# A helical minibinder against a bacterial DUF3842 protein

## The site and the starting interface

A leucine lay at the heart of the binding site on the target, a bacterial DUF3842 family protein, and both helices of a 65-residue minibinder closed around it. Nearby were other hydrophobic side chains, a glycine-rich loop and a second loop offering backbone groups for hydrogen bonds. All structures and binding outcomes described here were predicted by computation, not measured.

Target sequence: MQLAVIDGMGGGLGAQLTEKLDGAIGDEVEIIALGTNAQATGRMLEAGADRGASRDNAIIHMSGRVDIIAGPLGIMIPNSMMGEISPAVAEAVAKSGAKKFILSIQQPHFELVGRKSNSLDELLDELTEEIAGYVEGESGESK

Starting binder sequence: HLSIEEQAEIVLEILKIEAYEDLKEPPKEEHGDNEELFKAVQEEAKAHVEGLRPNVEKFVKLLNQ

Predicted structure:
């Protein structure tokens, strides 16, 4: 099972999420860092990702292959992150068959940021717990 | 039930939070002795997010289909 963490710019959110996921999910799940730039990828690797690749083509390619995508909301918005999320990247993420865990949008469209917490750390903890629960359901521990 | 416009405002605020986190600890030399420059960079990032409003509205509309 492969989980991609996608981020850009300084990679700060991606790194924080990667660190929490590395501590919360089992080694049978490979965490792949996909940064729009090498700094973002490198920070996610330092935070505990197993492998990494950078830039548009890597993200587009791997988005079609991984089982799970996680990251900040901006990875789905064209030209976000000061333009580092190209329209092609945003489209590839949106069209991927992977299960998507986007910060602050975990449920149907009407459940947005702030329903339980306004702290970034609390939102990342909640996202991490939801991913861990999903992975357990898919990896057969509860099957 | 939130309108499309209300959902778009929430998404824009999330994107501003995400942009702030990327600027939270910039390199010391880039803002060390110039607080006004650092604040200008933060405001530019927030203004960029506001410019994404058409893309955010399109995204929200797709989520509601």
């Amino acid at each position: 099972m492969q989980l991609a963490v996608i981020d850009g710019m300084g990679g700060g959110l991606g790194a924080q999420l990667t660190e929490k996921l590395d501590g919360a999910i089992g080694d049978e799940v490979e965490i792949i860092a996909l940064g729009t730039n090498a700094q973002a990828t490198g920070r996610m690797l330092e935070a505990g990702a197993d492998r990494g690749a950078s830039r548009d083509n890597a993200i587009i390619h791997m988005s079609g292959r991984v089982d799970i995508i996680a990251g900040p909301l901006g990875i789905m918005i064209p030209n976000s992150m000061m333009g580092e999320i190209s329209p092609a990247v945003a489209e590839a993420v949106a069209k991927s068959g992977a299960k998507k865990f986007i910060l602050s949008i975990q449920q149907p469209h009407f459940e947005l940021v702030g329903r339980k917490s306004n702290s970034l750390d609390e939102l990342l903890d909640e996202l991490t717990e939801e991913i861990a629960g999903y992975v357990e359901g898919e990896s057969g521990e509860s099957k | 039930h939130l309108s499309i416009e209300e959902q778009a405002e929430i998404v824009l605020e999330i994107l501003k939070i995400e942009a702030y986190e990327d600027l939270k600890e910039p390199p010391k030399e880039e803002h060390g002795d110039n607080e006004e420059l650092f604040k200008a960079v933060q405001e530019e990032a927030k203004a960029h997010v506001e410019g994404l409003r058409p893309n955010v509205e399109k995204f929200v509309k797709l989520l509601n289909q």

That leucine, target L73, met V11, I14, L15 and E18 from the binder's first helix and F59 from its second. Binder E18 also hydrogen-bonded to the backbone of target L73 and G74. Binder D22 faced the glycine-rich loop around target M9, while binder H48, L52 and N55 followed the target loop from P78 to M82. Each round introduced mutations into the running best and was judged against it.

## The hydrophobic centre and its flanking loops

Round 1 combined L15H and L63I. Binder L15 had rested against target L73 and I77, whereas L63 only grazed target I105. The variant was expected to be a weaker binder than the starting design and was dropped. It could not be placed reliably on the target. A polar histidine probably suited the hydrophobic patch poorly, although its effect was not separated from that of L63I.

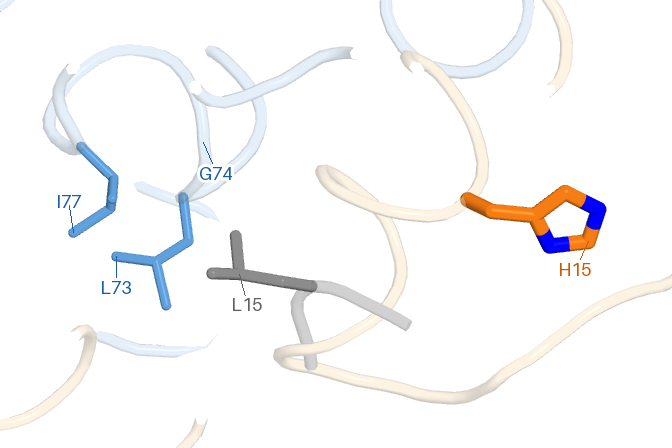
L15H overlaid on the earlier pose beside target L73, G74 and I77, with the old side chain gray, the new one orange and target residues blue. These views use one predicted model apiece and draw its polar contacts as dashes; the text follows the consensus of the predictions, so the two can differ.

Round 2 paired D22G with F59E. Binder D22 had touched target M9, close to the like-charged D7, and F59 had covered target L73, M76, I77 and I105. A weaker binder was predicted, with no dependable binding mode, and the starting design stayed. Any relief of charge repulsion may have been outweighed by placing a carboxylate against hydrophobic residues, or by glycine loosening the helix.

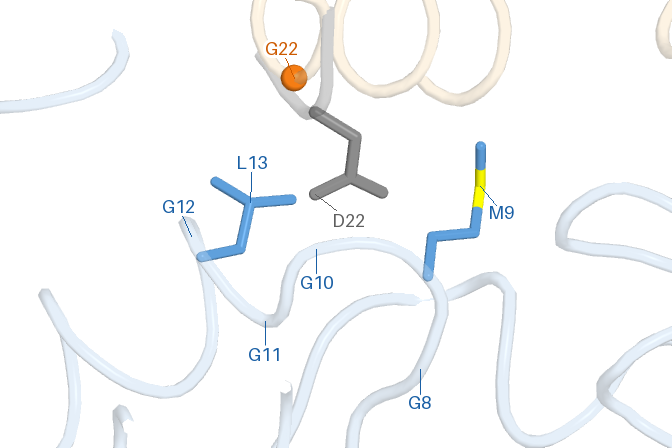
D22G overlaid on the earlier pose, with target G8, M9, G10, G11, G12 and L13.

In round 3, I17N replaced a first-helix residue that had no lasting contact with the target. This design was expected to be a stronger binder and became the running best. The asparagine made no lasting contact either, but binder D22 now lay against target L13, suggesting an indirect adjustment in how the helix sat.

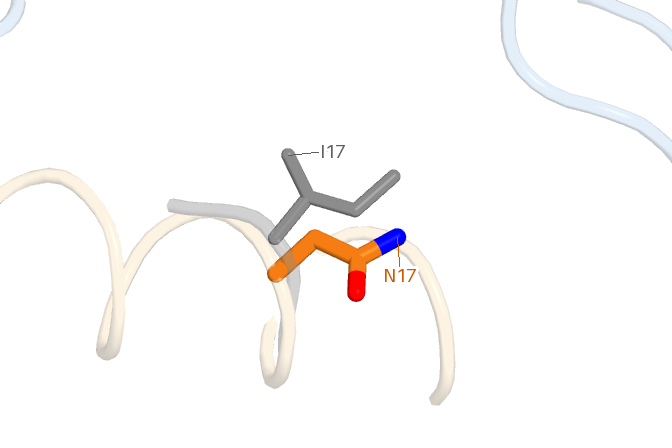
I17N, with no target residue near enough to draw.

Round 4 brought together Q7I, L15F, D22E and H48D. Binder Q7 had touched target L112, and L15 target L73 and I77. Binder D22 lay against target M9 and L13 and hydrogen-bonded to the backbone of G10, G12 and L13. Binder H48 leaned on target M82 and bonded to the backbone of N79 and G83. The variant was expected to be a much weaker binder and was discarded. No reliable pose emerged, and with so much of the interface altered, no single mutation could be blamed.

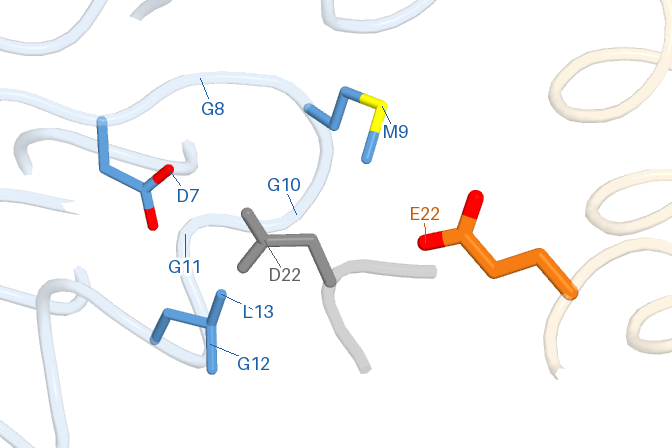
D22E overlaid on the earlier pose, with target D7, G8, M9, G10, G11, G12 and L13.

Round 5 made H48E alone, changing the second-helix residue that engaged target N79, M82 and G83. The prediction was for a far weaker binder, so histidine was retained. The complex no longer had a trustworthy arrangement. Histidine can donate hydrogen bonds to backbone carbonyls and lay its ring against methionine, and a charged glutamate probably replaced neither function.

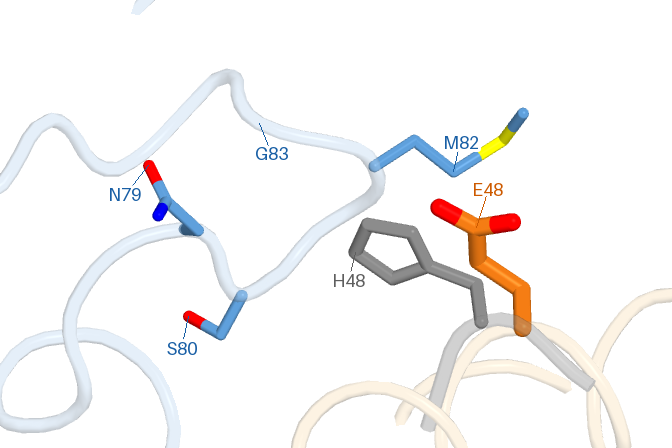
H48E beside target N79, S80, M82 and G83.

Round 6 introduced V11A and K24Q into the first helix. Binder V11 had contacted target L73 and L112, while K24 had no regular partner on the target. Expected to be a weaker binder, this design was set aside. Alanine only brushed L73, so lost hydrophobic packing was a plausible cause, though K24Q may have contributed.

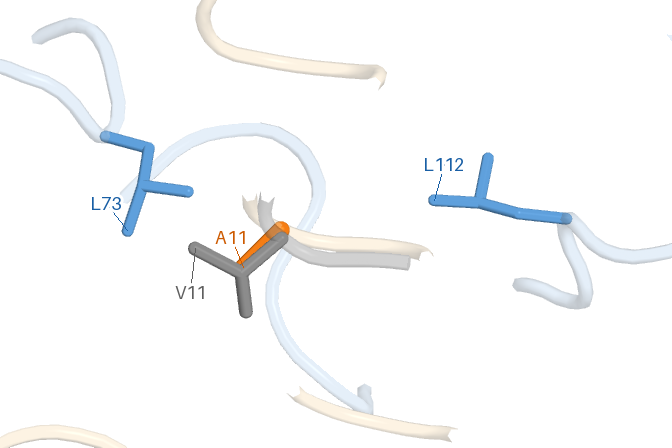
V11A beside target L73 and L112.

## The rim and the supporting helices

Round 7 tested K39N, at a second-helix position that did not engage the target. The result was expected to be a stronger binder, and K39N joined I17N in the running best. The asparagine also stayed out of the interface, so the contacts did not explain the gain.

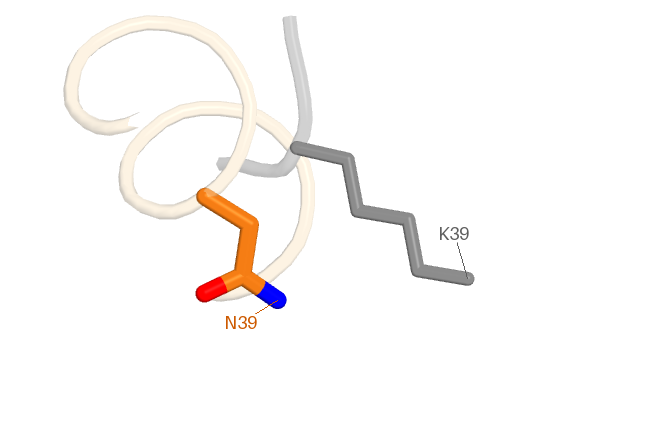
K39N, with no target residue close enough to show.

Round 8 combined P27H in the first helix with E57K in the second, where neither original residue had held a contact with the target. A stronger binder was predicted, and both mutations were carried forward. The new side chains had no steady target partners, but binder P26 now met target G10 and R43, and binder E29 formed a salt bridge with R43. Removing a proline may have let this segment settle closer, although neither mutation was tested alone.

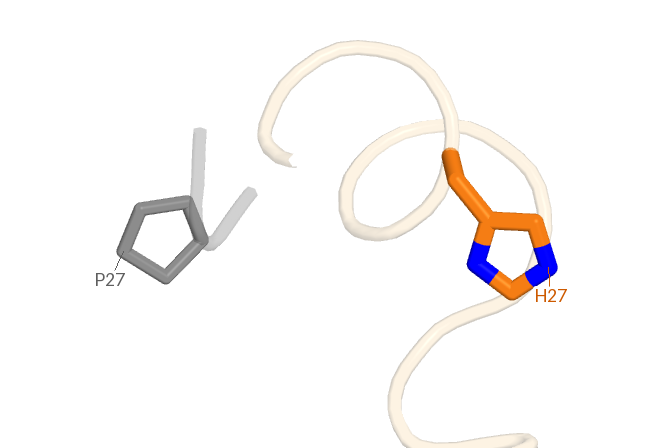
P27H, with the old binder overlaid on the new pose and no target residue in drawing range.

In round 9, L62K changed a leucine near the binder's C terminus that had no persistent target contact. The variant was expected to be a much weaker binder and was not kept. Its position on the target was uncertain. No direct contact of L62 accounted for this, so any effect was presumably indirect.

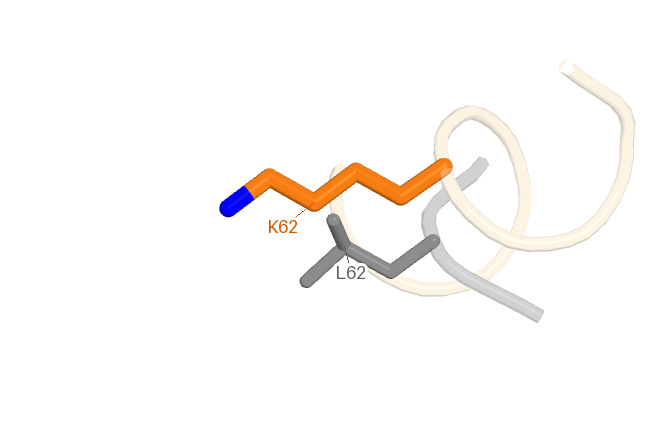
L62K overlaid on the earlier pose, with no target residue near enough to draw.

Round 10 made V49T, next to binder H48, at a position that did not itself engage the target. A far weaker binder was expected, and the running best stood. Threonine gained no contact, and H48 lost its hydrogen bond to the backbone of target G83. In this sequence, the substitution may have disturbed its neighbour's alignment.

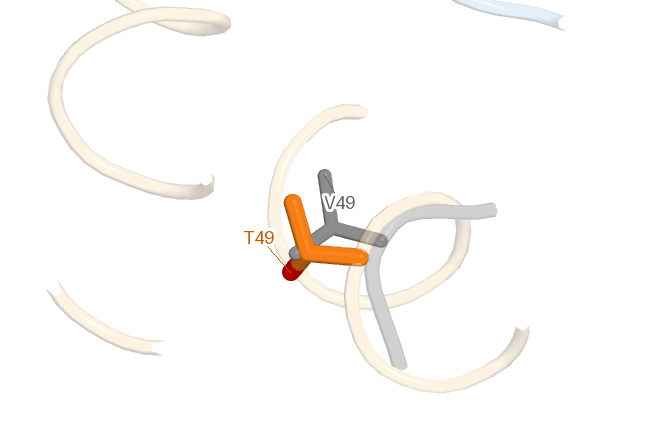
V49T, with no target residue close enough to show.

Round 11 reversed a charge with E21K, where the binder's glutamate had lain against target L13 and L120. This variant was expected to be a much weaker binder and was rejected. Lysine kept neither contact, binder A19 left target M9, and binder P26 left target G10 and R43. Since the glutamate's partners were uncharged, it may have served to seat this stretch of helix through packing.

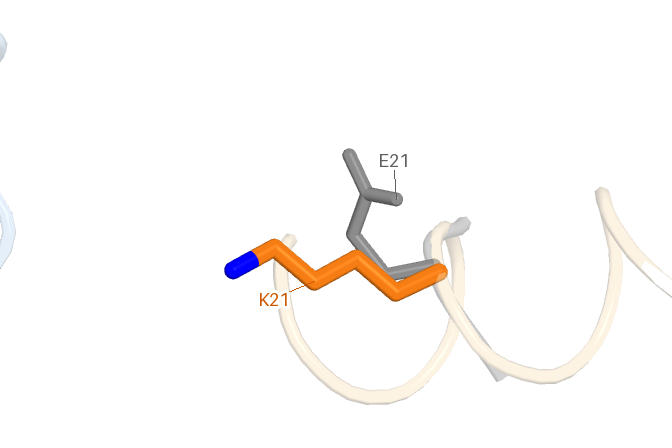
E21K, with the old binder overlaid on the new pose and no target residue in drawing range.

Round 12 introduced V41I, enlarging a second-helix residue with no steady target contact. The prediction was for a weaker binder, and valine stayed. Isoleucine did not engage the target either. Binder H48 gained a hydrogen bond to the backbone of target M82, but binder A19 lost target M9, and D22 lost its bonds to the backbone of target G12 and L13. The added bulk may have nudged the helices relative to each other.

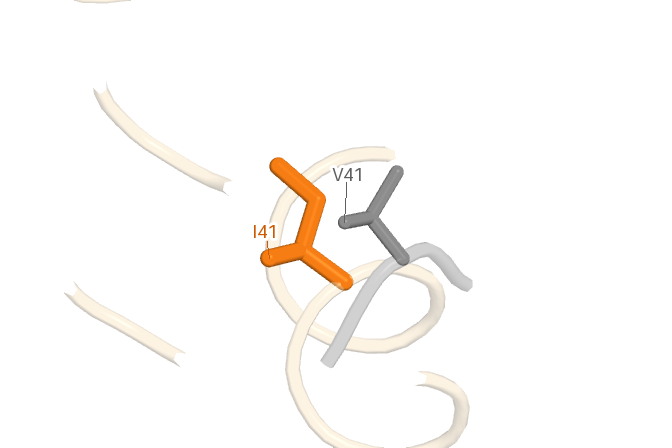
V41I, with the old binder overlaid on the new pose and no target residue near enough to draw.

Round 13 paired E5D with V49T, both at positions without regular target partners. The pair was expected to give a far weaker binder and was dropped. Neither new residue engaged the target, yet the binder shifted. As in round 12, H48 gained the bond to target M82, while A19 lost target M9 and D22 lost its bonds to target G12 and L13. The new bond apparently could not offset a looser hold on the glycine-rich loop.

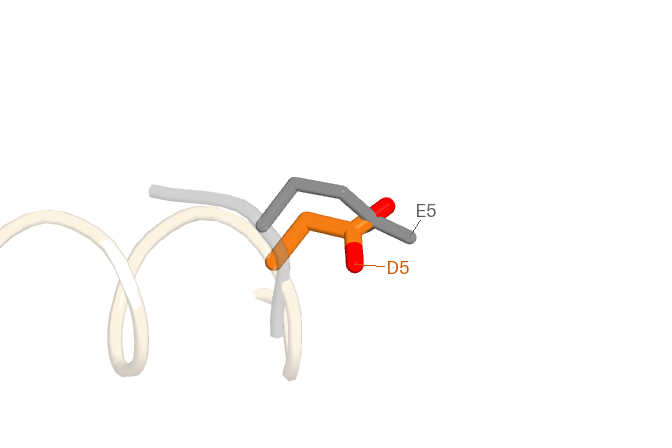
E5D, with no target residue close enough to show.

## Across the two helices

Round 14 added aromatic rings through L15F and L63Y. Binder L15 had sat against target L73 and I77, and L63 by now touched target F110. A much weaker binder was predicted, leaving the running best unchanged. No convincing pose was found. Phenylalanine may have crowded a space suited to leucine, but L15F never appeared alone, and the tyrosine could also have been responsible.

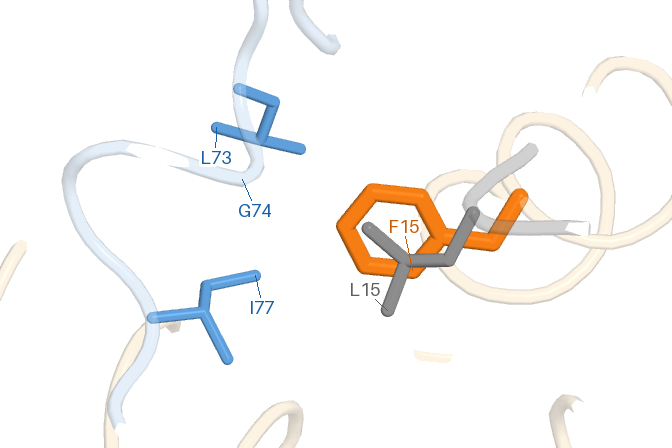
L15F beside target L73, G74 and I77.

Round 15 combined E5D, Q42M, V49T and L62K, none at a position in steady contact with the target. This design was expected to be a stronger binder, and all four mutations entered the running best. The new residues remained outside the interface, while binder L2 gained a contact with target L112. Three of these mutations had fared badly in rounds 9, 10 and 13, so their effects seemed to depend on the surrounding sequence. Q42M was the only newcomer, but it was never isolated, and the contacts did little to explain the reversal.

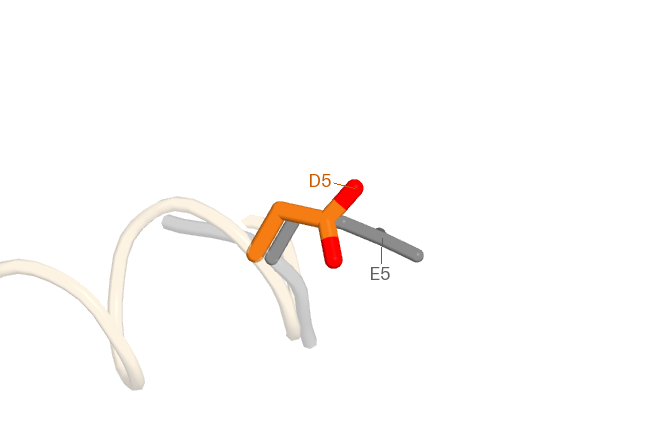
E5D, with no target residue in drawing range.

Round 16 made D22E, P26V, H48K and N55S. Binder D22 had touched target M9 and L13 and bonded to the backbone of G10, G12 and L13, while binder P26 met target G10, G12 and R43. Binder H48 had engaged target N79, M82 and G83, and N55 had bonded to the backbone of target P78. The variant was expected to be a far weaker binder and was discarded. It lacked a reliable pose, plausibly because the fit to both target loops changed at once.

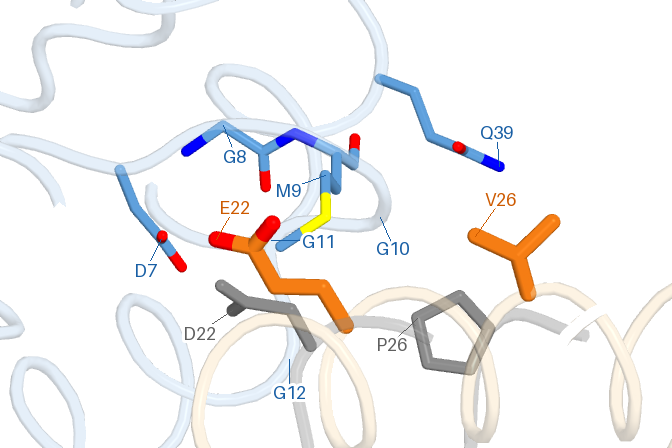
D22E and P26V overlaid on the earlier pose, with target D7, G8, M9, G10, G11, G12 and Q39.

Round 17 tested N55A alone, at the binder residue hydrogen-bonded to the backbone of target P78. A much weaker binder was expected, and asparagine was kept. The variant could not be positioned with confidence. Alanine has no side-chain donor for the proline carbonyl, which suggested that this bond helped anchor the second helix.

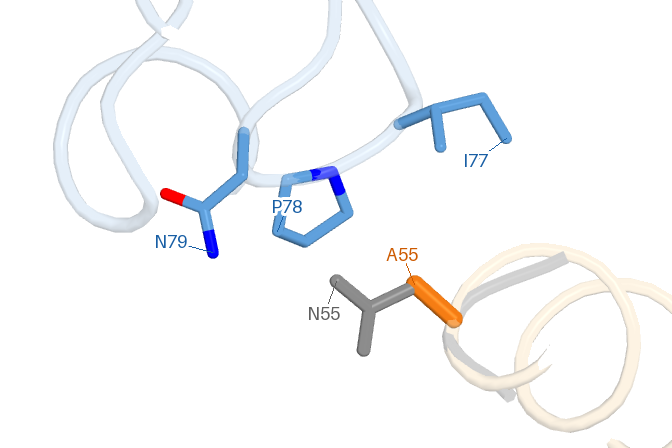
N55A overlaid on the earlier pose, with target I77, P78 and N79.

## The interface as a whole

The best design came from round 15 and carried E5D, I17N, P27H, K39N, Q42M, V49T, E57K and L62K. It was expected to be a far stronger binder than the starting design, and its interface was predicted with confidence.

Final binder sequence: HLSIDEQAEIVLEILKNEAYEDLKEPHKEEHGDNEELFNAVMEEAKAHTEGLRPNVKKFVKKLNQ

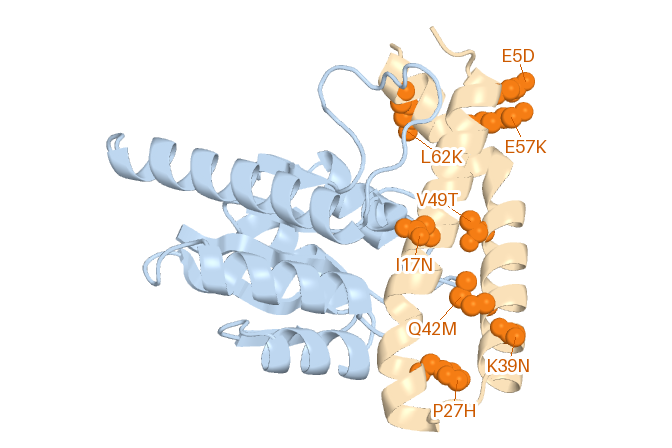
The final complex, with the target pale blue, the binder pale orange and side chains that differ from the start as orange spheres.

The predictions favored a hydrophobic face of binder V11, I14, L15 and F59 around target L73, extended by L2, I10 and L63 toward target L112 and F110. Around it, they favored polar side chains that bonded to the target's backbone: glutamate at binder position 18 for L73 and G74, aspartate at 22 for the glycine-rich loop, histidine at 48 for N79 and G83, and asparagine at 55 for P78. Binder E21 supplied packing against target L13 and L120, and E29 paired with target R43. Single mutations supported keeping E21, H48 and N55, whereas the case for V11, L15, D22 and F59 rested on combined mutations, and E18 was never varied.

The predictions argued against charged replacements for H48, lysine at 21 and loss of the amide at 55. Less directly, they disfavored replacing D22, despite its nearness to target D7, and putting smaller, bulkier or polar residues at the hydrophobic centre. Every retained mutation lay outside steady contact with the target, though such positions were not automatically safe. The favored course was to preserve the contacting side chains and vary their surroundings, judging each combination as a whole.